# A minibinder for an actinomycete deaminase domain

The surface covered by this binder was a largely hydrophobic patch of helices, bordered by loops and charged side chains. It belonged to the target, the zinc-binding region of a cytidine and deoxycytidylate deaminase from Actinomycetes.

Target sequence: MTTTPASPNQSPDPGRPQHGTDDDLLPYLRQALDLATANAEAGQLPFAAVVVRDGQVLGTGVNTAGRDSDPIAHAEVEAVRDACRKLGDGNLAGAVVVSSCEPCAMCHTAALVAGAARIVYAAPKEYVPDFDGTPRPDLTRLQGILRDAAPETVEHQPTPGAREPFERYLAVVASKGEGR

Starting binder, 65 residues: SFFFFGSKGMSKNLTKEFVKKLIEFVEEELKYAEESPDPDPDEIVILKEMIKMYKDYLEGVYGDD

Predicted starting complex, target first:
């Protein structure tokens, strides 16, 4: 893939790999979206995350709250747990949590306490449809407190296909309500 | 050997003093949720788990100490 320096006349500083560039995360954002879509095909909520450090996936997670009757089994929490277990270390210093969807306050907390550098997500929470009118916990005030205190730790990276997991989930749930 | 993300400046966003304040905020939210005329049990479980995560952090469970 050839990039053209199109907008400013200045070339970027050549020859230095950019630390922490968001361009490096697109494959992982796609992976999280694909995992979320697969979770939706299984009839579970359409959320997934991967934990990445130094170009390697350290752990993955999908939302299993419905399957496990466990309201804290969110994708980011599961991915952090998976990474920590695989490393044998509760500290994910330098890692990025890459999520299919904007994290709630609990998931943001899990990433921070484990030492991840930041969370990057594909789909903002406004993309999440009303999954049949069922209320979900609203942690918006706490989410705001965390974002105000550590704004550099959560970042949206627009990603093609970010709505696909939600569309798949709605189609699967509609088909199962009829004849299963 | 070297600074992990040494250029990130904030480096440790979770000072212990700040985490203690976060626990207070979440405990206030938990009290409100438990005293609600229509409590949401999932919200209560989530808030309790957040408090546990922050307390575990202060106790060094995540390897800070």
């Amino acid at each position: 893939m050839t990039t053209t320096p199109a907008s400013p006349n200045q070339s970027p500083d050549p020859g230095r790999p950019q630390h922490g560039t968001d361009d490096d995360l697109l494959p992982y954002l796609r992976q999280a979206l694909d995992l979320a879509t697969a979770n939706a095909e299984a009839g579970q909520l359409p959320f997934a995350a991967v934990v990445v450090r130094d170009g390697q996936v350290l752990g993955t997670g999908v939302n299993t709250a419905g399957r496990d009757s466990d309201p804290i089994a969110h994708a980011e929490v599961e991915a952090v747990r998976d990474a920590c277990r695989k490393l044998g270390d509760g500290n994910l210093a330098g890692a990025v949590v890459v999520s299919s969807c904007e994290p709630c306050a609990m998931c943001h907390t899990a990433a921070l306490v484990a030492g991840a550098a930041r969370i990057v997500y594909a789909a903002p929470k406004e993309y999440v449809p009303d999954f049949d009118g069922t209320p979900r916990p609203d942690l918006t005030r706490l989410q705001g407190i965390l974002r105000d205190a550590a704004p550099e730790t959560v970042e949206h990276q627009p990603t093609p296909g970010a709505r696909e997991p939600f569309e798949r989930y709605l189609a699967v749930v509609a088909s199962k309500g009829e004849g299963r | 050997s070297f600074f992990f993300f040494g250029s990130k400046g904030m480096s440790k966003n979770l000072t212990k003093e700040f985490v203690k304040k976060l626990i207070e905020f979440v405990e206030e939210e938990l009290k409100y949720a438990e005293e609600s005329p229509d409590p949401d049990p999932d919200e209560i479980v989530i808030l309790k788990e957040m408090i546990k995560m922050y307390k575990d952090y202060l106790e060094g469970v995540y390897g800070d100490d």

All structures and binding outcomes here were computed, and none was tested experimentally.

The binder laid two helices across the patch, with a long N-terminal loop alongside. Each mutant was made from the best design so far, the incumbent, and compared with it. Mutations always refer to the binder.

## Asp40Tyr + Tyr54His

The binder with Asp40Tyr + Tyr54His was predicted to underperform the incumbent by a wide margin. Loop residue 40, previously just grazing the target, now packed against target residues 135–137 and hydrogen-bonded to the Pro135 backbone. In helix 2, however, His54 lost the tyrosine's hydrogen bond to target Thr109 and its contact with Val113, and the binder shifted. Those losses may have outweighed the gain, though neither mutation was tested alone.

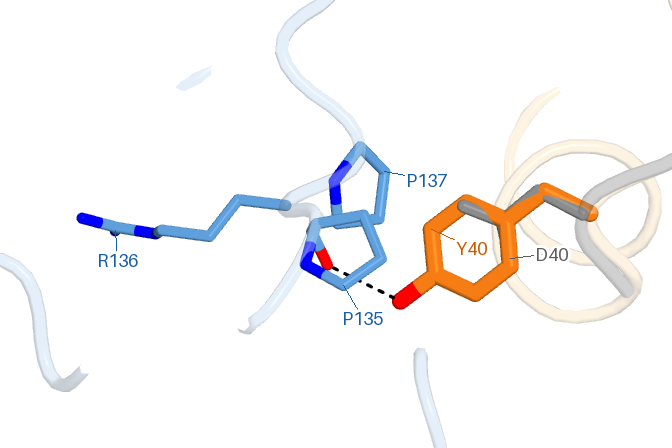
Asp40Tyr beside target Pro135, Arg136 and Pro137, with the old side chain gray, the new one orange and target residues blue. Each close-up shows one of several predicted models, with close polar atoms joined by dashes; a bond that most other predictions lack is treated as absent in the text.

## Phe25Ala

Predicted binding by the Phe25Ala variant resembled that of the incumbent. The helix 1 ring had rested on target Ile145; in a shifted pose, the alanine's backbone hydrogen-bonded to target Arg141 instead. The large side chain appeared dispensable.

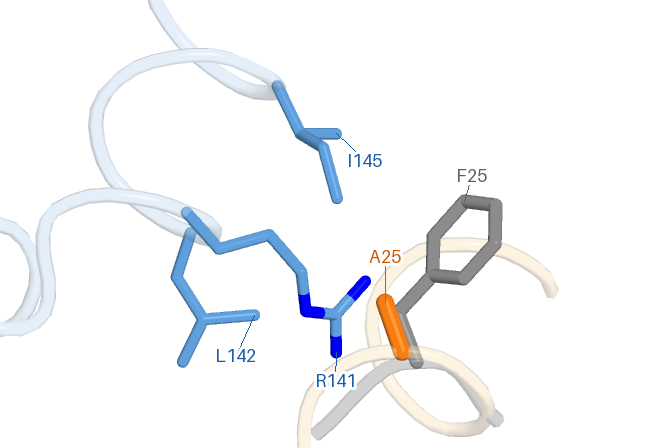
Phe25Ala with target Arg141, Leu142 and Ile145.

## Met10Glu + Val45Ala

Introducing Met10Glu + Val45Ala left modelled binding essentially intact. Loop residue 10 lost its contact with target Glu152, residue 45 in helix 2 now only brushed target Pro71 and Ile72, and the pose moved. Both original contacts were probably peripheral.

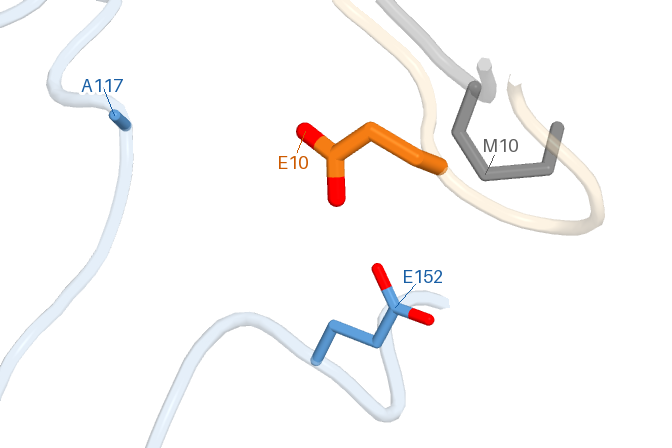
Met10Glu with target Ala117 and Glu152.

## Phe25Met + Met50Glu

The Phe25Met + Met50Glu variant was predicted to engage the target far less strongly than the incumbent did. No reliable complex emerged. Met50 in helix 2 had nestled among target Ala105, Met106 and Leu142, where burying a carboxylate should be costly. Since position 25 had tolerated alanine, Met50Glu was the likelier cause.

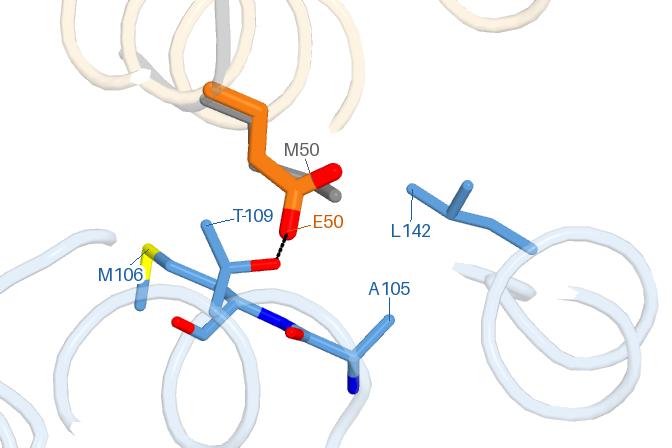
Met50Glu with target Ala105, Met106, Thr109 and Leu142.

## Phe4Tyr + Phe5Tyr

The binder with Phe4Tyr + Phe5Tyr roughly matched the incumbent in predicted binding. Residue 4 moved from target Ala93 to Glu152, and residue 5, formerly without a steady partner, reached target Thr153. The N-terminal loop seemed able to change partners at little cost.

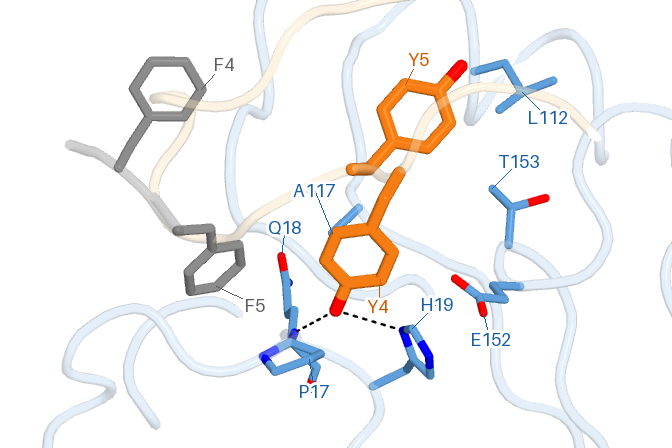
Phe4Tyr + Phe5Tyr near target Leu112, Glu152 and Thr153, with the old binder laid onto the new pose.

## Phe18Tyr + Asp64Glu

Computed binding by the Phe18Tyr + Asp64Glu variant was close to the incumbent's. Either ring at position 18 in helix 1 lay against target Ala149, suggesting room for the hydroxyl. Neither acid at position 64 made steady contact with the target.

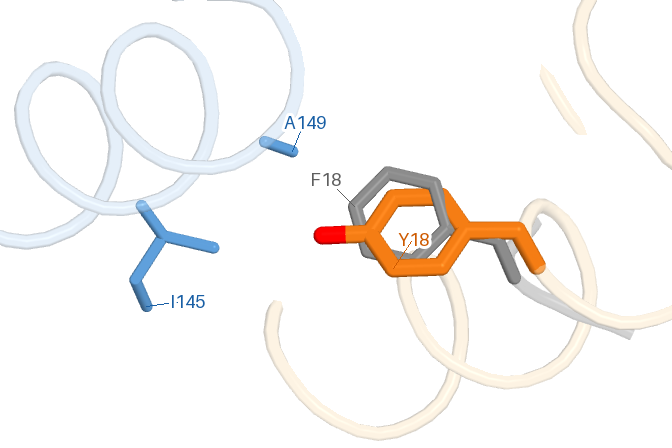
Phe18Tyr with target Ile145 and Ala149.

## Glu29Asn + Tyr54Ala

Introducing Glu29Asn + Tyr54Ala sharply lowered predicted binding. Glu29 in helix 1 had formed a salt bridge with target Arg141, whereas the shorter, neutral asparagine kept only the packing on Leu142. Ala54 lost hold of target Thr109 and Val113, and the binder shifted. Either loss could have been responsible.

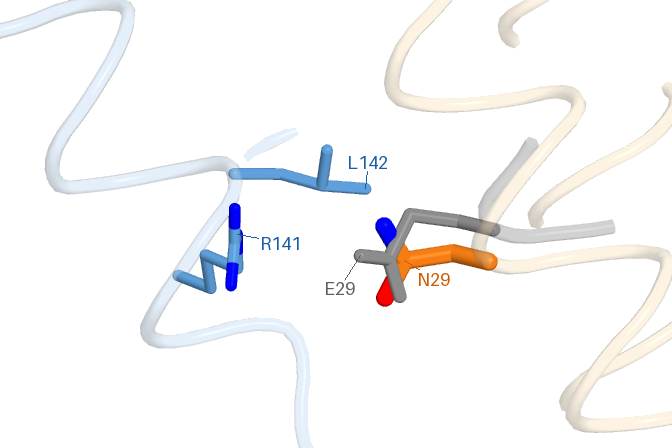
Glu29Asn with target Arg141 and Leu142.

## Glu43Asp + Glu49Pro

The Glu43Asp + Glu49Pro variant engaged the target much less strongly than the incumbent did in the prediction. In helix 2, residue 43 traded packing on target Pro137 for a hydrogen bond to the Asp138 backbone. Pro49 still touched target Ile72 but lost the salt bridge to Arg81. Proline lacks the amide hydrogen a helix needs, so distortion may explain the shifted pose and rearranged helix 1 contacts.

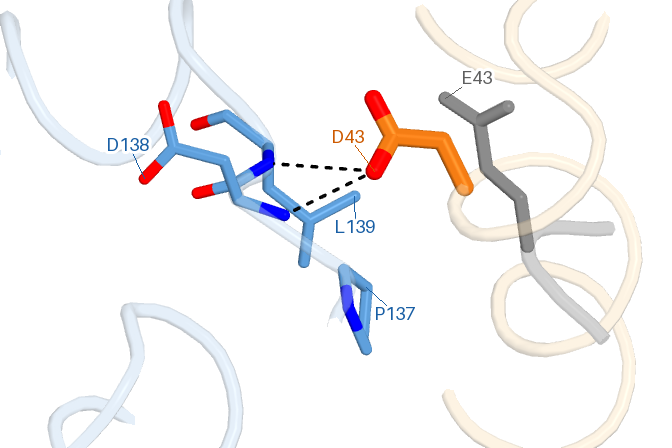
Glu43Asp with target Pro137, Asp138 and Leu139.

## Glu29Lys

The binder with Glu29Lys was predicted to fall far short of the incumbent. Lysine abandoned target Arg141 and Leu142 for Leu139 and the Asp138 backbone, and the pose changed. This single mutation established that position 29 mattered, plausibly because a positive charge had replaced the arginine's negative partner.

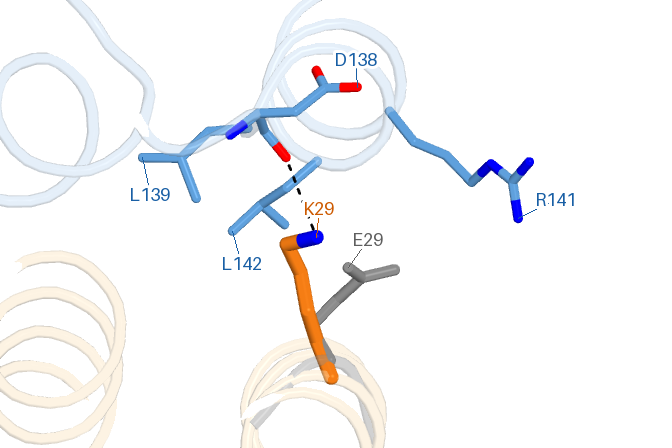
Glu29Lys with target Asp138, Leu139, Arg141 and Leu142.

## Leu14His + Met50Ala

Modelled binding by the Leu14His + Met50Ala variant trailed the incumbent's badly, and its placement was uncertain. Loop residue Leu14 had covered target Leu112 and Val113, while Met50 had filled the space by Ala105, Met106 and Leu142. A polar ring and a methyl group were presumably poor substitutes, but their effects could not be separated.

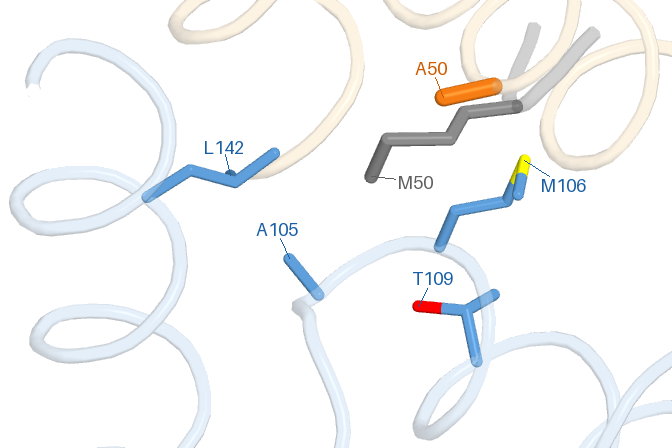
Met50Ala with target Ala105, Met106, Thr109 and Leu142.

## Ser7Thr + Glu43Thr

Introducing Ser7Thr + Glu43Thr left predicted binding about the same. Loop residue 7 had no steady target contact in either form. Thr43 only skimmed target residues 137–139, so the glutamate's packing on Pro137 apparently contributed little.

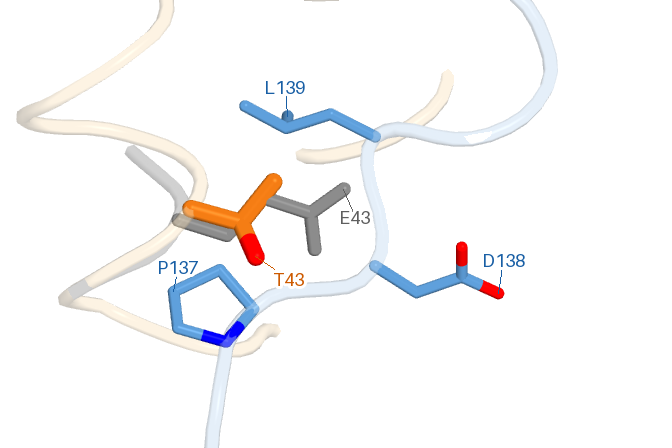
Glu43Thr with target Pro137, Asp138 and Leu139.

## Met10Leu + Asp40Asn

The Met10Leu + Asp40Asn variant was predicted to engage the target more strongly than the incumbent did, and it took over that role. Residue 10 left target Glu152 and barely reached Gly115. Asn40, whose amide can donate a hydrogen bond as aspartate normally cannot, bonded to the target's Pro135 backbone. As the pose shifted, binder Phe5 met target Val113 and the backbone of binder Lys8 bonded to target Asn91. Neither mutation could be credited alone, especially as Tyr40 had also bonded to Pro135 in a much poorer mutant.

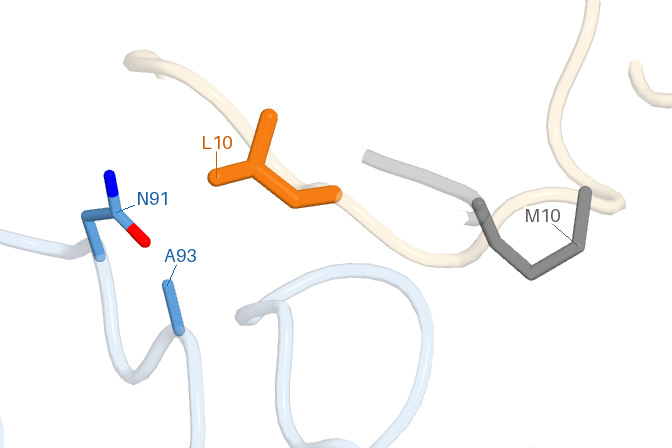
Met10Leu with target Asn91 and Ala93, the old binder laid onto the new pose.

## Tyr57Glu

The binder with Tyr57Glu underperformed the new incumbent in predicted binding. This helix 2 position still touched target Val113, but a charged side chain probably covered the valine less well than a ring. The recently gained contacts of binder Phe5 and Lys8 also disappeared.

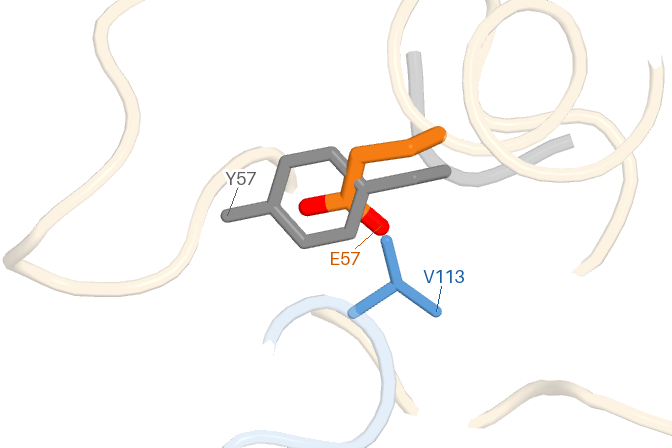
Tyr57Glu with target Val113.

## Glu49Thr

Computed binding by the Glu49Thr variant resembled that of the incumbent. Glu49 had already lost its salt bridge to target Arg81 in this background, and threonine preserved the packing on Ile72. The charge seemed unnecessary, supporting the idea that proline's earlier problem had been its backbone.

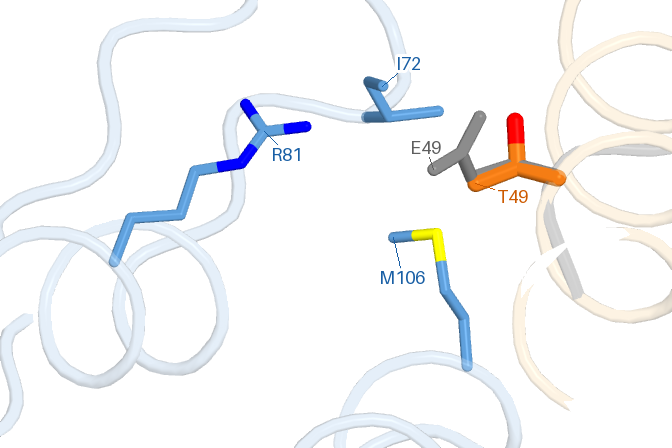
Glu49Thr with target Ile72, Arg81 and Met106.

## Glu29Ile

Introducing Glu29Ile greatly lowered predicted binding. Isoleucine gave up the salt bridge to target Arg141 and hardly touched Leu142. Binder Phe25 picked up contacts with both, but nonpolar packing apparently could not replace the charge pair.

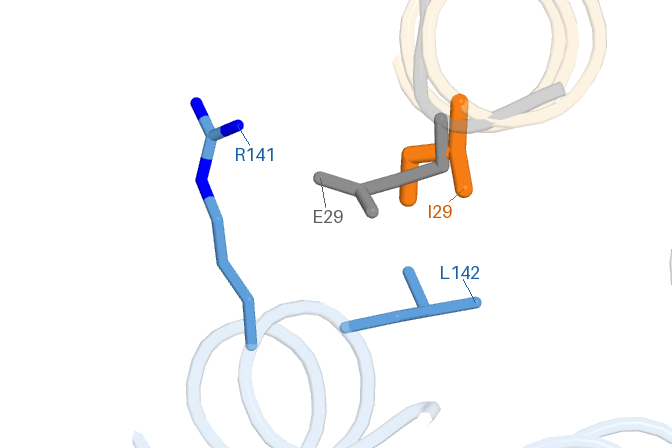
Glu29Ile with target Arg141 and Leu142.

## Leu22Met

The Leu22Met variant engaged the target more strongly than the incumbent did in the model, and it was carried forward. In helix 1, leucine had contacted target Leu146, while the longer, more flexible methionine spanned both Ile145 and Leu146. The pose adjusted, bringing binder Ile46 onto target Pro71. Fuller hydrophobic packing probably outweighed the loss of several N-terminal loop contacts.

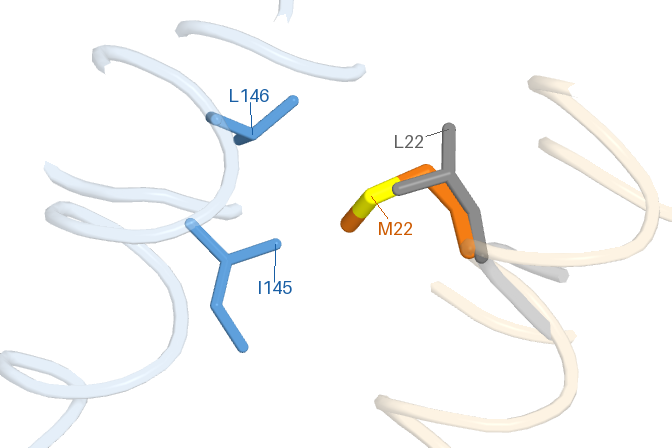
Leu22Met with target Ile145 and Leu146.

## Gly6Leu

The binder with Gly6Leu was predicted to roughly match the incumbent. Leucine reached target Ala114, where glycine had made no steady contact. The extra packing brought no clear benefit, as with the earlier tyrosines in this loop.

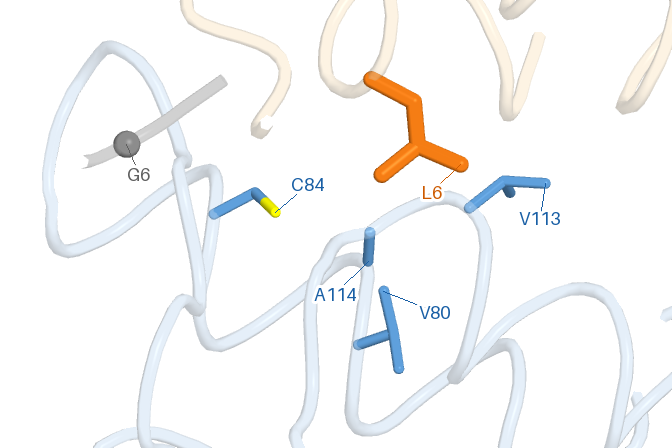
Gly6Leu near target Val80, Cys84, Val113 and Ala114, with the old binder laid onto the new pose.

## Glu29Asp + Met53His

Predicted binding by the Glu29Asp + Met53His variant trailed far behind the incumbent's, with no dependable pose. Aspartate kept the charge but may have been too short to reach target Arg141. Histidine put a polar ring where Met53 in helix 2 had lain on target Thr109 and Ala110. Either change might have sufficed.

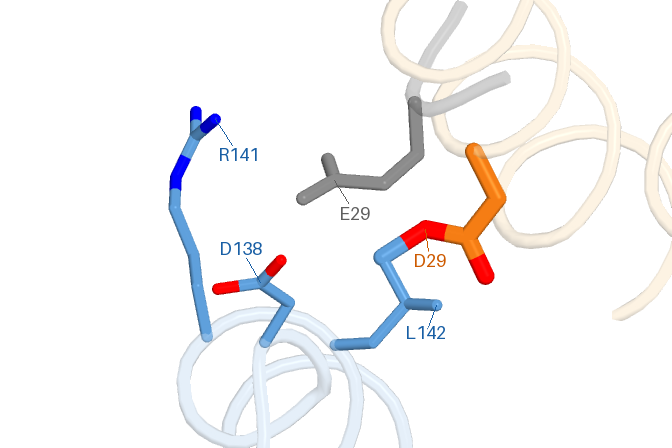
Glu29Asp with target Asp138, Arg141 and Leu142.

## The resulting design

The best design combined Met10Leu, Leu22Met and Asp40Asn. It was predicted to bind better than the starting binder, with a confidently modelled interface.

Final sequence: SFFFFGSKGLSKNLTKEFVKKMIEFVEEELKYAEESPDPNPDEIVILKEMIKMYKDYLEGVYGDD

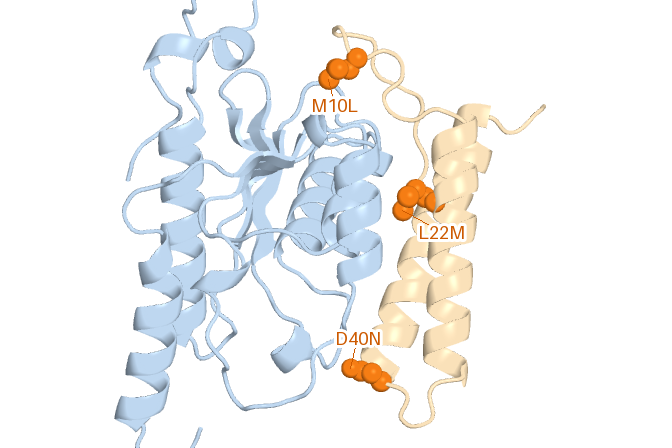
The whole final complex, target pale blue and binder pale orange, with Met10Leu, Leu22Met and Asp40Asn as orange spheres.

## What this target wants

The predictions favored a hydrophobic core with one well-placed charge. In the binder's helix 1, they preferred methionine at 22, across target Ile145 and Leu146, and glutamate at 29, paired with target Arg141. Every mutant that replaced this glutamate fared far worse.

In helix 2, they favored tyrosine over glutamate at 57, against target Val113. They also supported keeping nonpolar Met50 and Met53 in the core, Tyr54 hydrogen-bonded to target Thr109, and Leu14 in the loop, although these were only ever changed alongside other mutations. Leu10 and Asn40 helped as a pair.

Binder positions 4–7, 18, 25, 43, 45, 49 and 64 each tolerated at least one substitution, and extra contacts alone did not guarantee a gain. The predictions argued against losing the Arg141 salt bridge, shrinking the core side chains or making them polar, and placing proline within helix 2.